Engineer: The surface our antibody Fv covers on the target, a DUF977 family protein from the Klebsiella/Raoultella group, is mostly helical, with a short strand.

Target: MAKRTQLQKVRDVRRIIDFVKEHGRITTVQVAKMTGLSIKTARLDMQVAQRTGEIVRYGRLGLFRDLRATIDFDLANYDGRKNVGGCVENCMVEEAQM

Starting Fv: VH: QVQLVQSGAEVKKPGASVKVSCKASGYDFANYELNWMRQAPGQGLEWMGWILALLDTTKYADKFQGRVTFTLDTSISTAYMELSRLRSDDTAVYYCARADDETQGLAYWGQGTLVTVSS VL: DVVMTQSPLSLPVTLGQPASISCRSSQSWGERILSTYLHWYLQKPGQSPQLLIYKASNRASGVPDRFSGSGSGTDFTLKISRVEAEDVGVYYCMQNLLPPYTFGQGTKLEIK

Co-folded model of the target and the binder:
């Protein structure tokens, strides 16, 4: 049951990539809102976007412009939060809801 | 169920080309890249590249650039790897594989295709 | 290119004893992201590789709990708490963060 044509899928994937290049990062919720897609479909399109090699996926944290952006994110997150003995990404939905 | 079924073994002479097929089933073929690897007898795994139908894009490892071509026939959910100007050191088992959404690892592998290059 | 270096390359083990395989990446980009792209595969004799551990420490479906993975930064370890006969084969670590995707050289586990 195809709700999108393949051309529409390509357009949605390109919108994701363009957004990340413009704004540095995109989350699953942002993709769903931007495209009108379900969360599941948004995640699938993000995986396709990642496979282009133009941007970098960082687990549940979303898609980042490049590898340097993920390093910068970790440095800011490392300075502001500890994961010693406590929860990390697995314990709460840290991804995407910014 | 995700399945990847490859074409049968091939024997080729140096200078020839070989085309290995990988037929996919159980998923939306266009949305996933297919990776190609090879493994020479008694040796390790070597990544050759991938092809992604949705964006009509490929990546080739530099070692194979100029000799390998990945193509698709989306109407039959089949990927092809063609390696030209074969040499004896191209003798290997060739695999297609697909990453899993959740794990991001190569969870689904074809059964492998032995290509033997000998005079 | 990111080089993945495994140690040892040959691992003879007595049945029931533990085994440990090391994998080191030539690339250090940050602890968290590299581990989300580090995977382990087992290739049993005559078979295709199978995913064993994903994202450094997570067992793939159907993998016994005697297998565990750990690591951070550039150093990763696969452990088998008690080696069984069906564990024989070649173990590969693999990174798929940066093309070209690269495998370690392989560690051949044998029962001695």
């Amino acid at each position: 049951m195809a709700k999108r044509t393949q051309l529409q899928k390509v357009r949605d994937v390109r919108r994701i990539i363009d957004f990340v290049k413009e704004h540095g990062r995109i989350t699953t919720v942002q993709v769903a809102k931007m495209t009108g897609l379900s969360i599941k479909t948004a995640r699938l399109d993000m995986q396709v976007a990642q496979r282009t090699g133009e941007i970098v996926r960082y687990g549940r944290l979303g898609l980042f412009r490049d590898l340097r952006a993920t390093i910068d994110f970790d440095l800011a997150n490392y300075d502001g939060r500890k994961n010693v003995g406590g929860c990390v990404e697995n314990c709460m939905v840290e991804e995407a809801q910014m | 169920q995700v399945q990847l079924v490859q074409s049968g073994a091939e024997v080729k002479k140096p200078g020839a080309s070989v085309k290995v097929s990988c037929k996919a089933s159980g998923y939306d073929f266009a949305n996933y890249e297919l990776n190609w690897m090879r493994q020479a007898p008694g040796q390790g795994l070597e990544w050759m590249g991938w092809i992604l139908a949705l964006l009509d894009t490929t990546k080739y490892a530099d070692k194979f650039q100029g000799r390998v071509t990945f193509t698709l026939d989306t109407s039959i959910s089949t990927a092809y790897m063609e390696l030209s100007r074969l040499r004896s050191d191209d003798t290997a088992v060739y695999y297609c594989a697909r990453a899993d959404d959740e794990t991001q690892g190569l969870a689904y592998w074809g059964q492998g295709t032995l290509v033997t290059v000998s005079s | 290119d990111v080089v993945m270096t495994q140690s040892p390359l040959s691992l003879p083990v007595t049945l029931g004893q533990p085994a440990s395989i090391s994998c080191r990446s030539s690339q250090s980009w940050g602890e968290r992201i590299l581990s989300t792209y580090l995977h382990w595969y087992l290739q049993k004799p005559g078979q295709s590789p199978q995913l064993l551990i994903y994202k450094a420490s997570n067992r793939a479906s159907g993998v016994p709990d005697r297998f565990s993975g750990s690591g951070s930064g550039t150093d990763f370890t696969l452990k088998i708490s008690r080696v069984e006969a069906e564990d024989v084969g070649v173990y590969y670590c693999m990174q798929n963060l940066l093309p070209p995707y690269t495998f370690g050289q392989g560690t051949k586990l044998e029962i001695k």

Analyst: All structures and binding outcomes here are computed, not measured. Numbering is sequential along each chain; H: and L: mark the heavy and light chains, and target residues have no prefix. The heavy chain sits around V10, R51 and T52, the light chain around Y58 and L67.

Engineer: H:Y32 rests against R51. What is predicted for binding with H:Y32R?

Analyst: Decline. No reliable pose emerges, though placing one positive charge beside another may be the trouble.

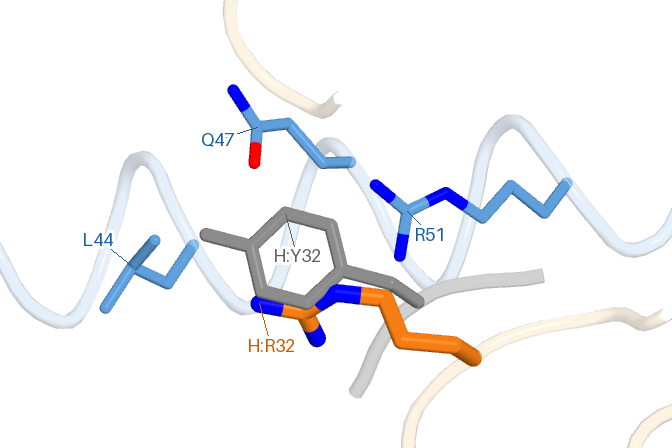
H:Y32R near L44, Q47 and R51, with the old side chain gray, the new one orange and target residues blue. Dashes in these pictures mark polar contacts in a single prediction; the text follows the consensus of the predictions, so the two can differ.

Engineer: H:E33 packs against R51 and forms a salt bridge with it. Is H:E33N a good idea or a bad one?

Analyst: Good: predicted affinity rises sharply, making this the incumbent, the design we build on. The pose shifts and H:L55 loses V13, but asparagine keeps the R51 packing and hydrogen-bonds to its backbone. That bond apparently suits this site better than the charge pair.

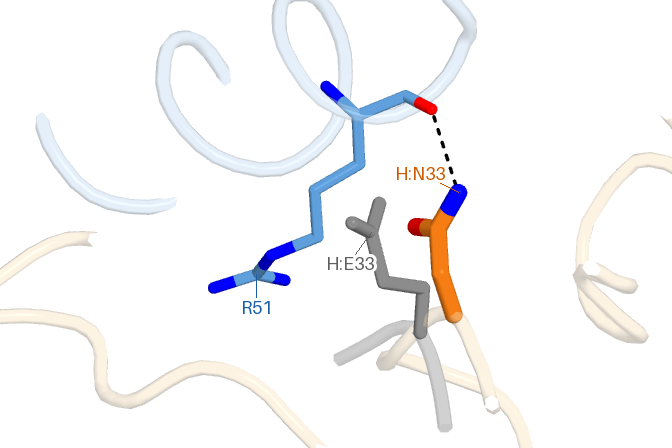
H:E33N beside R51.

Engineer: H:W50 lies against T52. How would binding shift with H:W50P?

Analyst: It is predicted to weaken greatly. The pose is uncertain, but proline removes a broad ring and may distort the backbone.

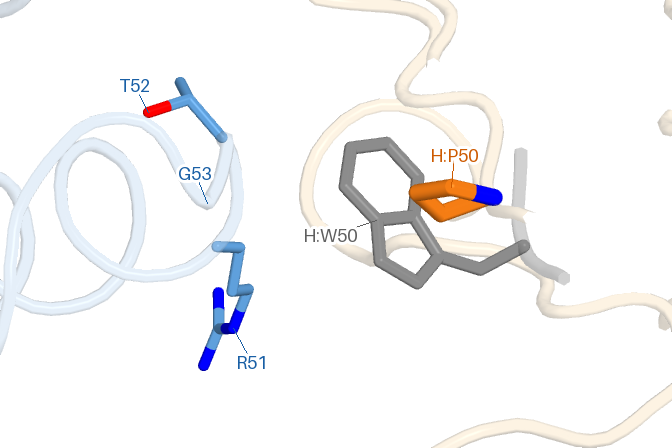
H:W50P with R51, T52 and G53.

Engineer: In the incumbent, L:R32 touches Y78. A verdict on the L:R32G prediction?

Analyst: Decline. Glycine makes no lasting contact, the pose moves, and H:L52 leaves T52. The loop probably needs a side chain to reach the target here.

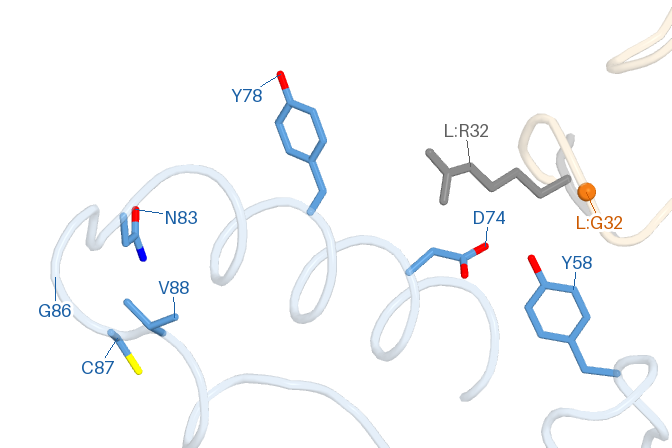
L:R32G near Y58, D74 and Y78.

Engineer: L:L97 only grazes V56 and L67. Is L:L97V good or bad for binding?

Analyst: Bad; predicted binding drops steeply. Yet valine packs against L67, H:L54 gains V48 and H:L55 gains V13. The contacts don't explain this loss.

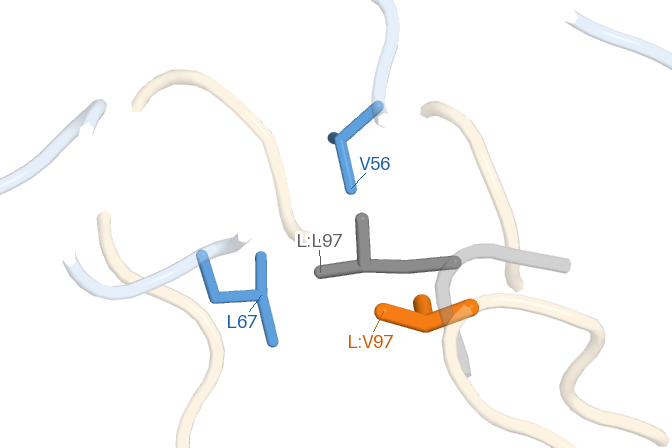
L:L97V with V56 and L67.

Engineer: What would L:R32K do, keeping the charge where arginine meets Y78?

Analyst: It would likely weaken binding, by the prediction. Lysine settles against Y58 instead, and L:L97 gains L67. Charge alone seems insufficient; arginine's flat guanidinium group may suit the Y78 ring.

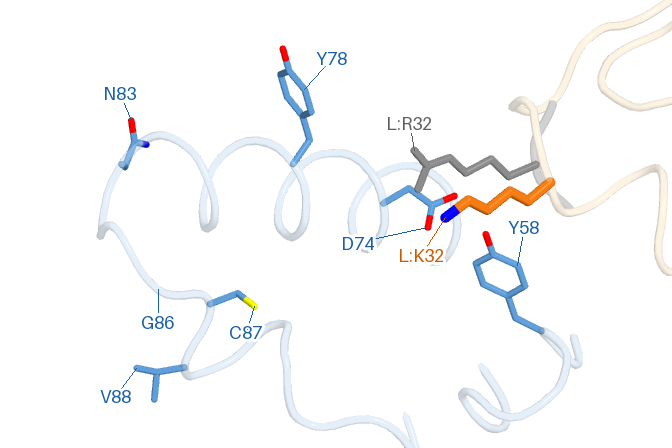
L:R32K near Y58, D74 and Y78.

Engineer: And a verdict on L:R32L, swapping that Y78 partner for a hydrophobic residue?

Analyst: Decline, and a large one, is predicted. Leucine finds no stable partner, although H:L54 gains K9 and H:L55 gains V13. It presumably lacks arginine's reach and polar tip.

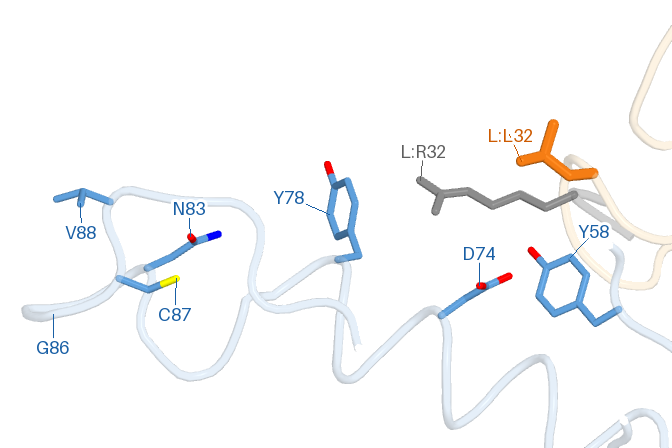
L:R32L near Y58, D74 and Y78.

Engineer: L:I33 nestles against Y58 and T70. Is L:I33L a good idea?

Analyst: No, computed binding drops. Leucine keeps Y58 but loses T70. The pose shifts, bringing H:L54 to K9 and H:L55 to V13 while parting H:L52 from T52 and L:R32 from Y78. Since the two residues are isomers, the branch point probably matters.

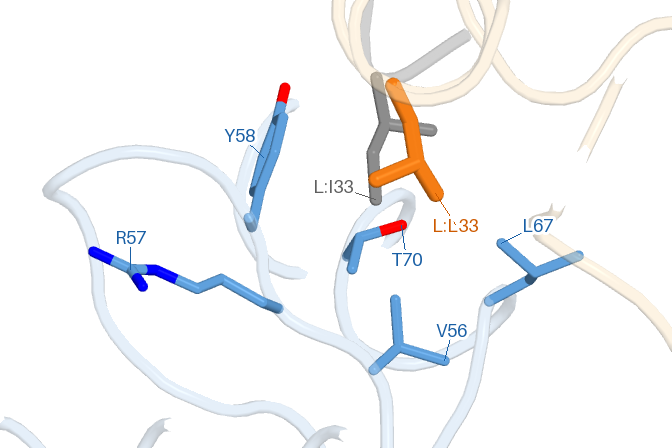
L:I33L with Y58, L67 and T70.

Engineer: How would binding respond to L:R32S, with a small polar residue replacing the arginine on Y78?

Analyst: It is expected to weaken. Serine touches and hydrogen-bonds to Y58, and L:L97 gains L67, but H:L52 loses T52. All four replacements give up Y78, which suggests that contact is worth keeping.

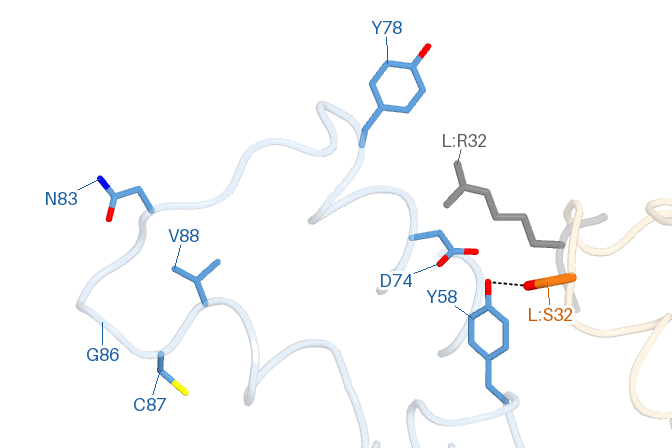
L:R32S near Y58, D74 and Y78.

Engineer: H:N31 hydrogen-bonds to K9 and, through its own backbone, to R51. Your short verdict on H:N31I?

Analyst: A steep predicted decline. The backbone bond survives, but isoleucine's side chain cannot hydrogen-bond to K9, which is the likely cost.

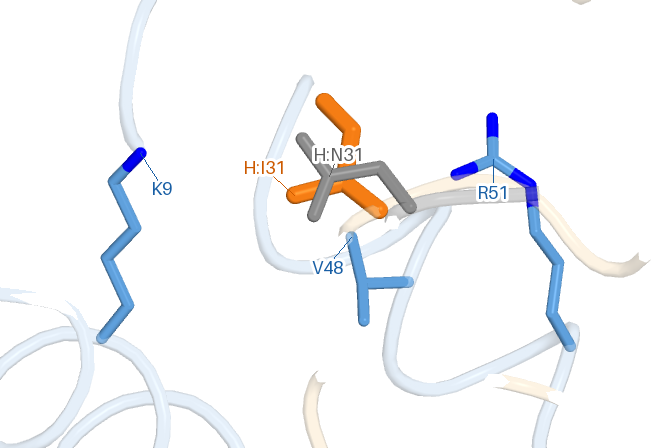
H:N31I with K9, V48 and R51.

Engineer: H:N33 packs against R51 and bonds to its backbone. H:N33P, good or bad?

Analyst: Bad; modelled binding falls. Proline still touches R51 but cannot donate the hydrogen bond. In the shifted pose H:L55 gains V13, both H:L52 and H:L55 lose T52, and L:R32 loses Y78. The bond may help seat the whole Fv.

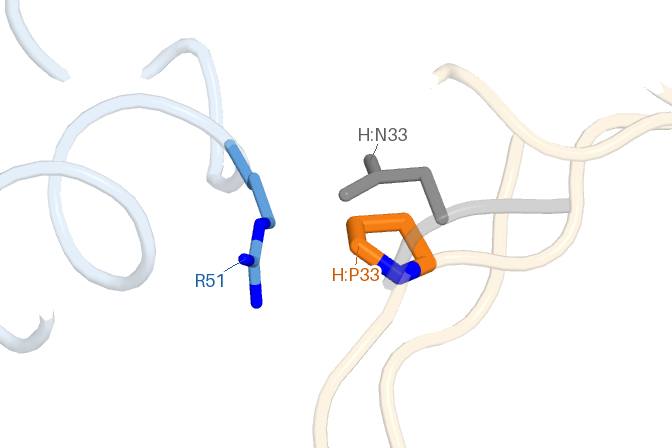
H:N33P beside R51.

Engineer: H:L55 contacts V10 and T52. How would binding shift with H:L55F?

Analyst: It is predicted to strengthen, so this mutant becomes the incumbent. Phenylalanine keeps both contacts and adds V13. Its larger ring probably covers this hydrophobic helical patch more fully.

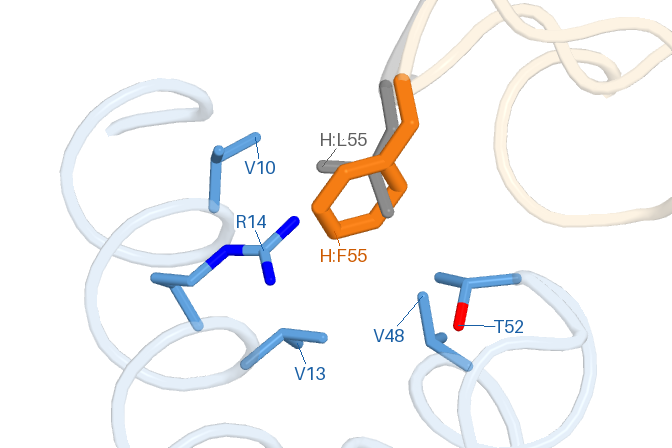
H:L55F with V10, V13, V48 and T52.

Engineer: H:N33E restores glutamate where asparagine holds the R51 backbone. In brief?

Analyst: A large predicted decline, with no dependable pose to inspect. Glutamate's side chain cannot donate that hydrogen bond, which fits the earlier comparison of these two residues.

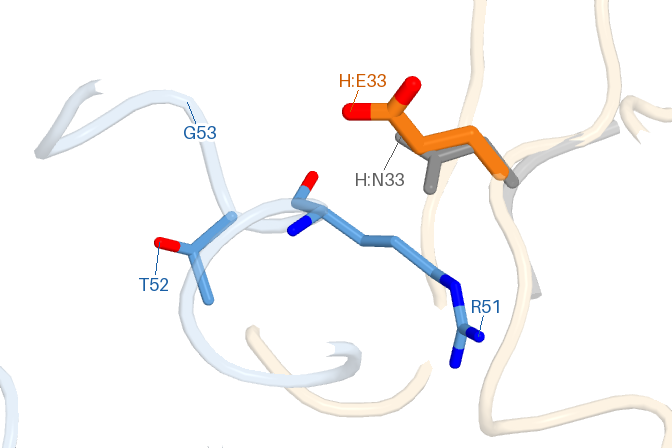
H:N33E laid onto the earlier design's pose, with R51, T52 and G53.

Engineer: L:T36 has no consistent contact with the target. Is L:T36L a good idea or a bad one?

Analyst: Good; predicted affinity rises, and this is the new incumbent. Leucine reaches Y58 and M92, whose ring and thioether are plausible partners for a longer, nonpolar side chain.

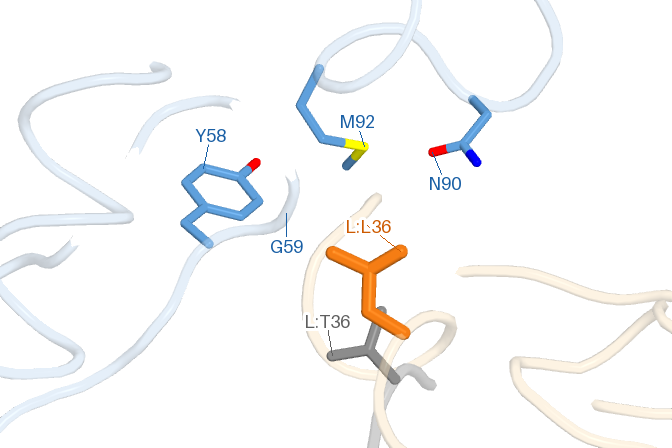
L:T36L with Y58, G59, N90 and M92.

Engineer: H:Y32 still leans on R51. What would H:Y32L do to binding?

Analyst: It is expected to weaken greatly. Leucine makes no persistent contact, and although H:L54 gains K9, both H:N31 and H:N33 lose their hydrogen bonds to R51. With arginine also faring worse here, the aromatic ring may be what positions R51 for its neighbours.

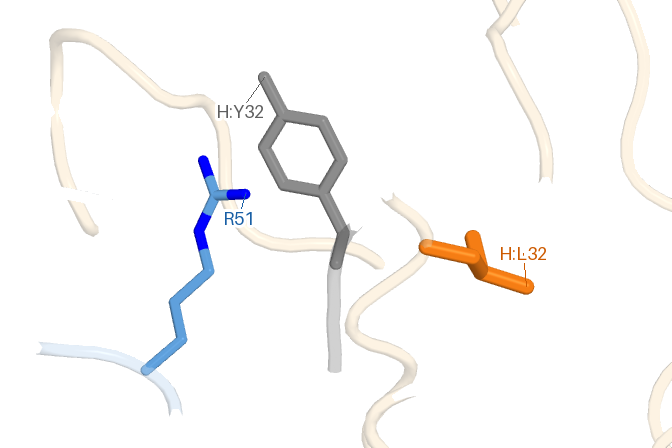
H:Y32L beside R51.

Engineer: H:N33W puts a large ring in place of the asparagine bonded to R51. The prediction or two?

Analyst: Sharp decline. This mutant has no trustworthy pose; tryptophan is probably too bulky to approach the backbone as asparagine does.

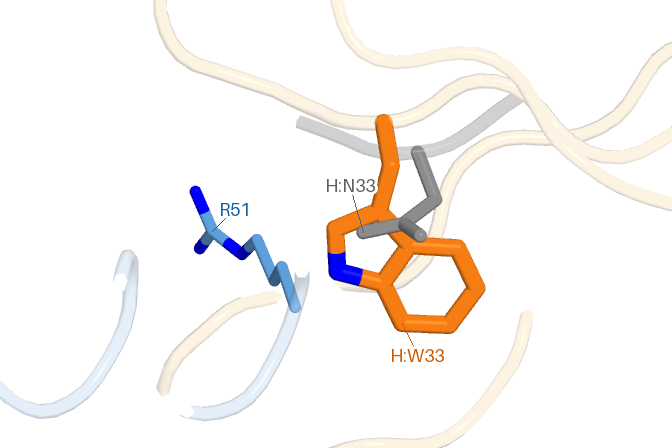
H:N33W beside R51.

Engineer: Which design comes out best?

Analyst: The incumbent carrying the mutations H:E33N, H:L55F and L:T36L. It is predicted to bind far better than the start, and its interface is modelled with confidence.

Final Fv: VH: QVQLVQSGAEVKKPGASVKVSCKASGYDFANYNLNWMRQAPGQGLEWMGWILALFDTTKYADKFQGRVTFTLDTSISTAYMELSRLRSDDTAVYYCARADDETQGLAYWGQGTLVTVSS VL: DVVMTQSPLSLPVTLGQPASISCRSSQSWGERILSLYLHWYLQKPGQSPQLLIYKASNRASGVPDRFSGSGSGTDFTLKISRVEAEDVGVYYCMQNLLPPYTFGQGTKLEIK

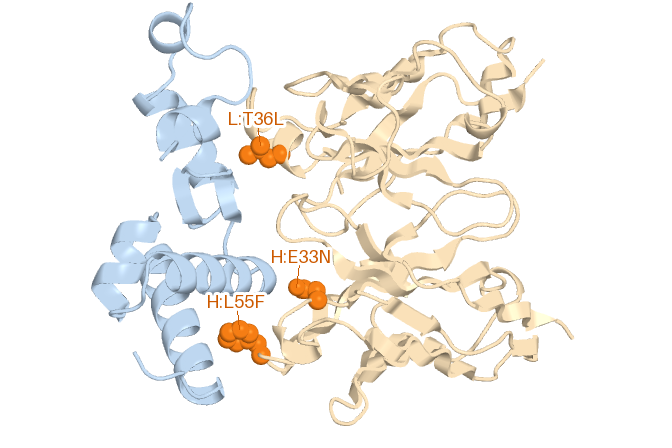
The final complex, with the target pale blue, the binder pale orange and side chains that differ from the start as orange spheres.

Engineer: So what does this target want from a binder?

Analyst: The predictions favor a precise fit around R51: an aromatic ring at H:Y32, a small neutral hydrogen-bond donor at H:N33, and a polar H:N31 that also reaches K9. H:D101 supplies a salt bridge to R51, while H:Q104 and L:Y37 bond to Q50, though no mutant tests those three.

On either side, they favor nonpolar bulk: H:W50 on T52, H:F55 over V10, V13, V48 and T52, and L:L36 against Y58 and M92. The light chain also does best with arginine at L:R32 reaching Y78, beta-branched L:I33 against Y58 and T70, and leucine at L:L97 beside L67.

They disfavor proline at H:N33 or H:W50, negative charge or bulk at H:N33, and trading the polar ends of H:N31 or L:R32 for hydrocarbon. Even conservative swaps in the light-chain loops lower predicted binding, sometimes while adding contacts.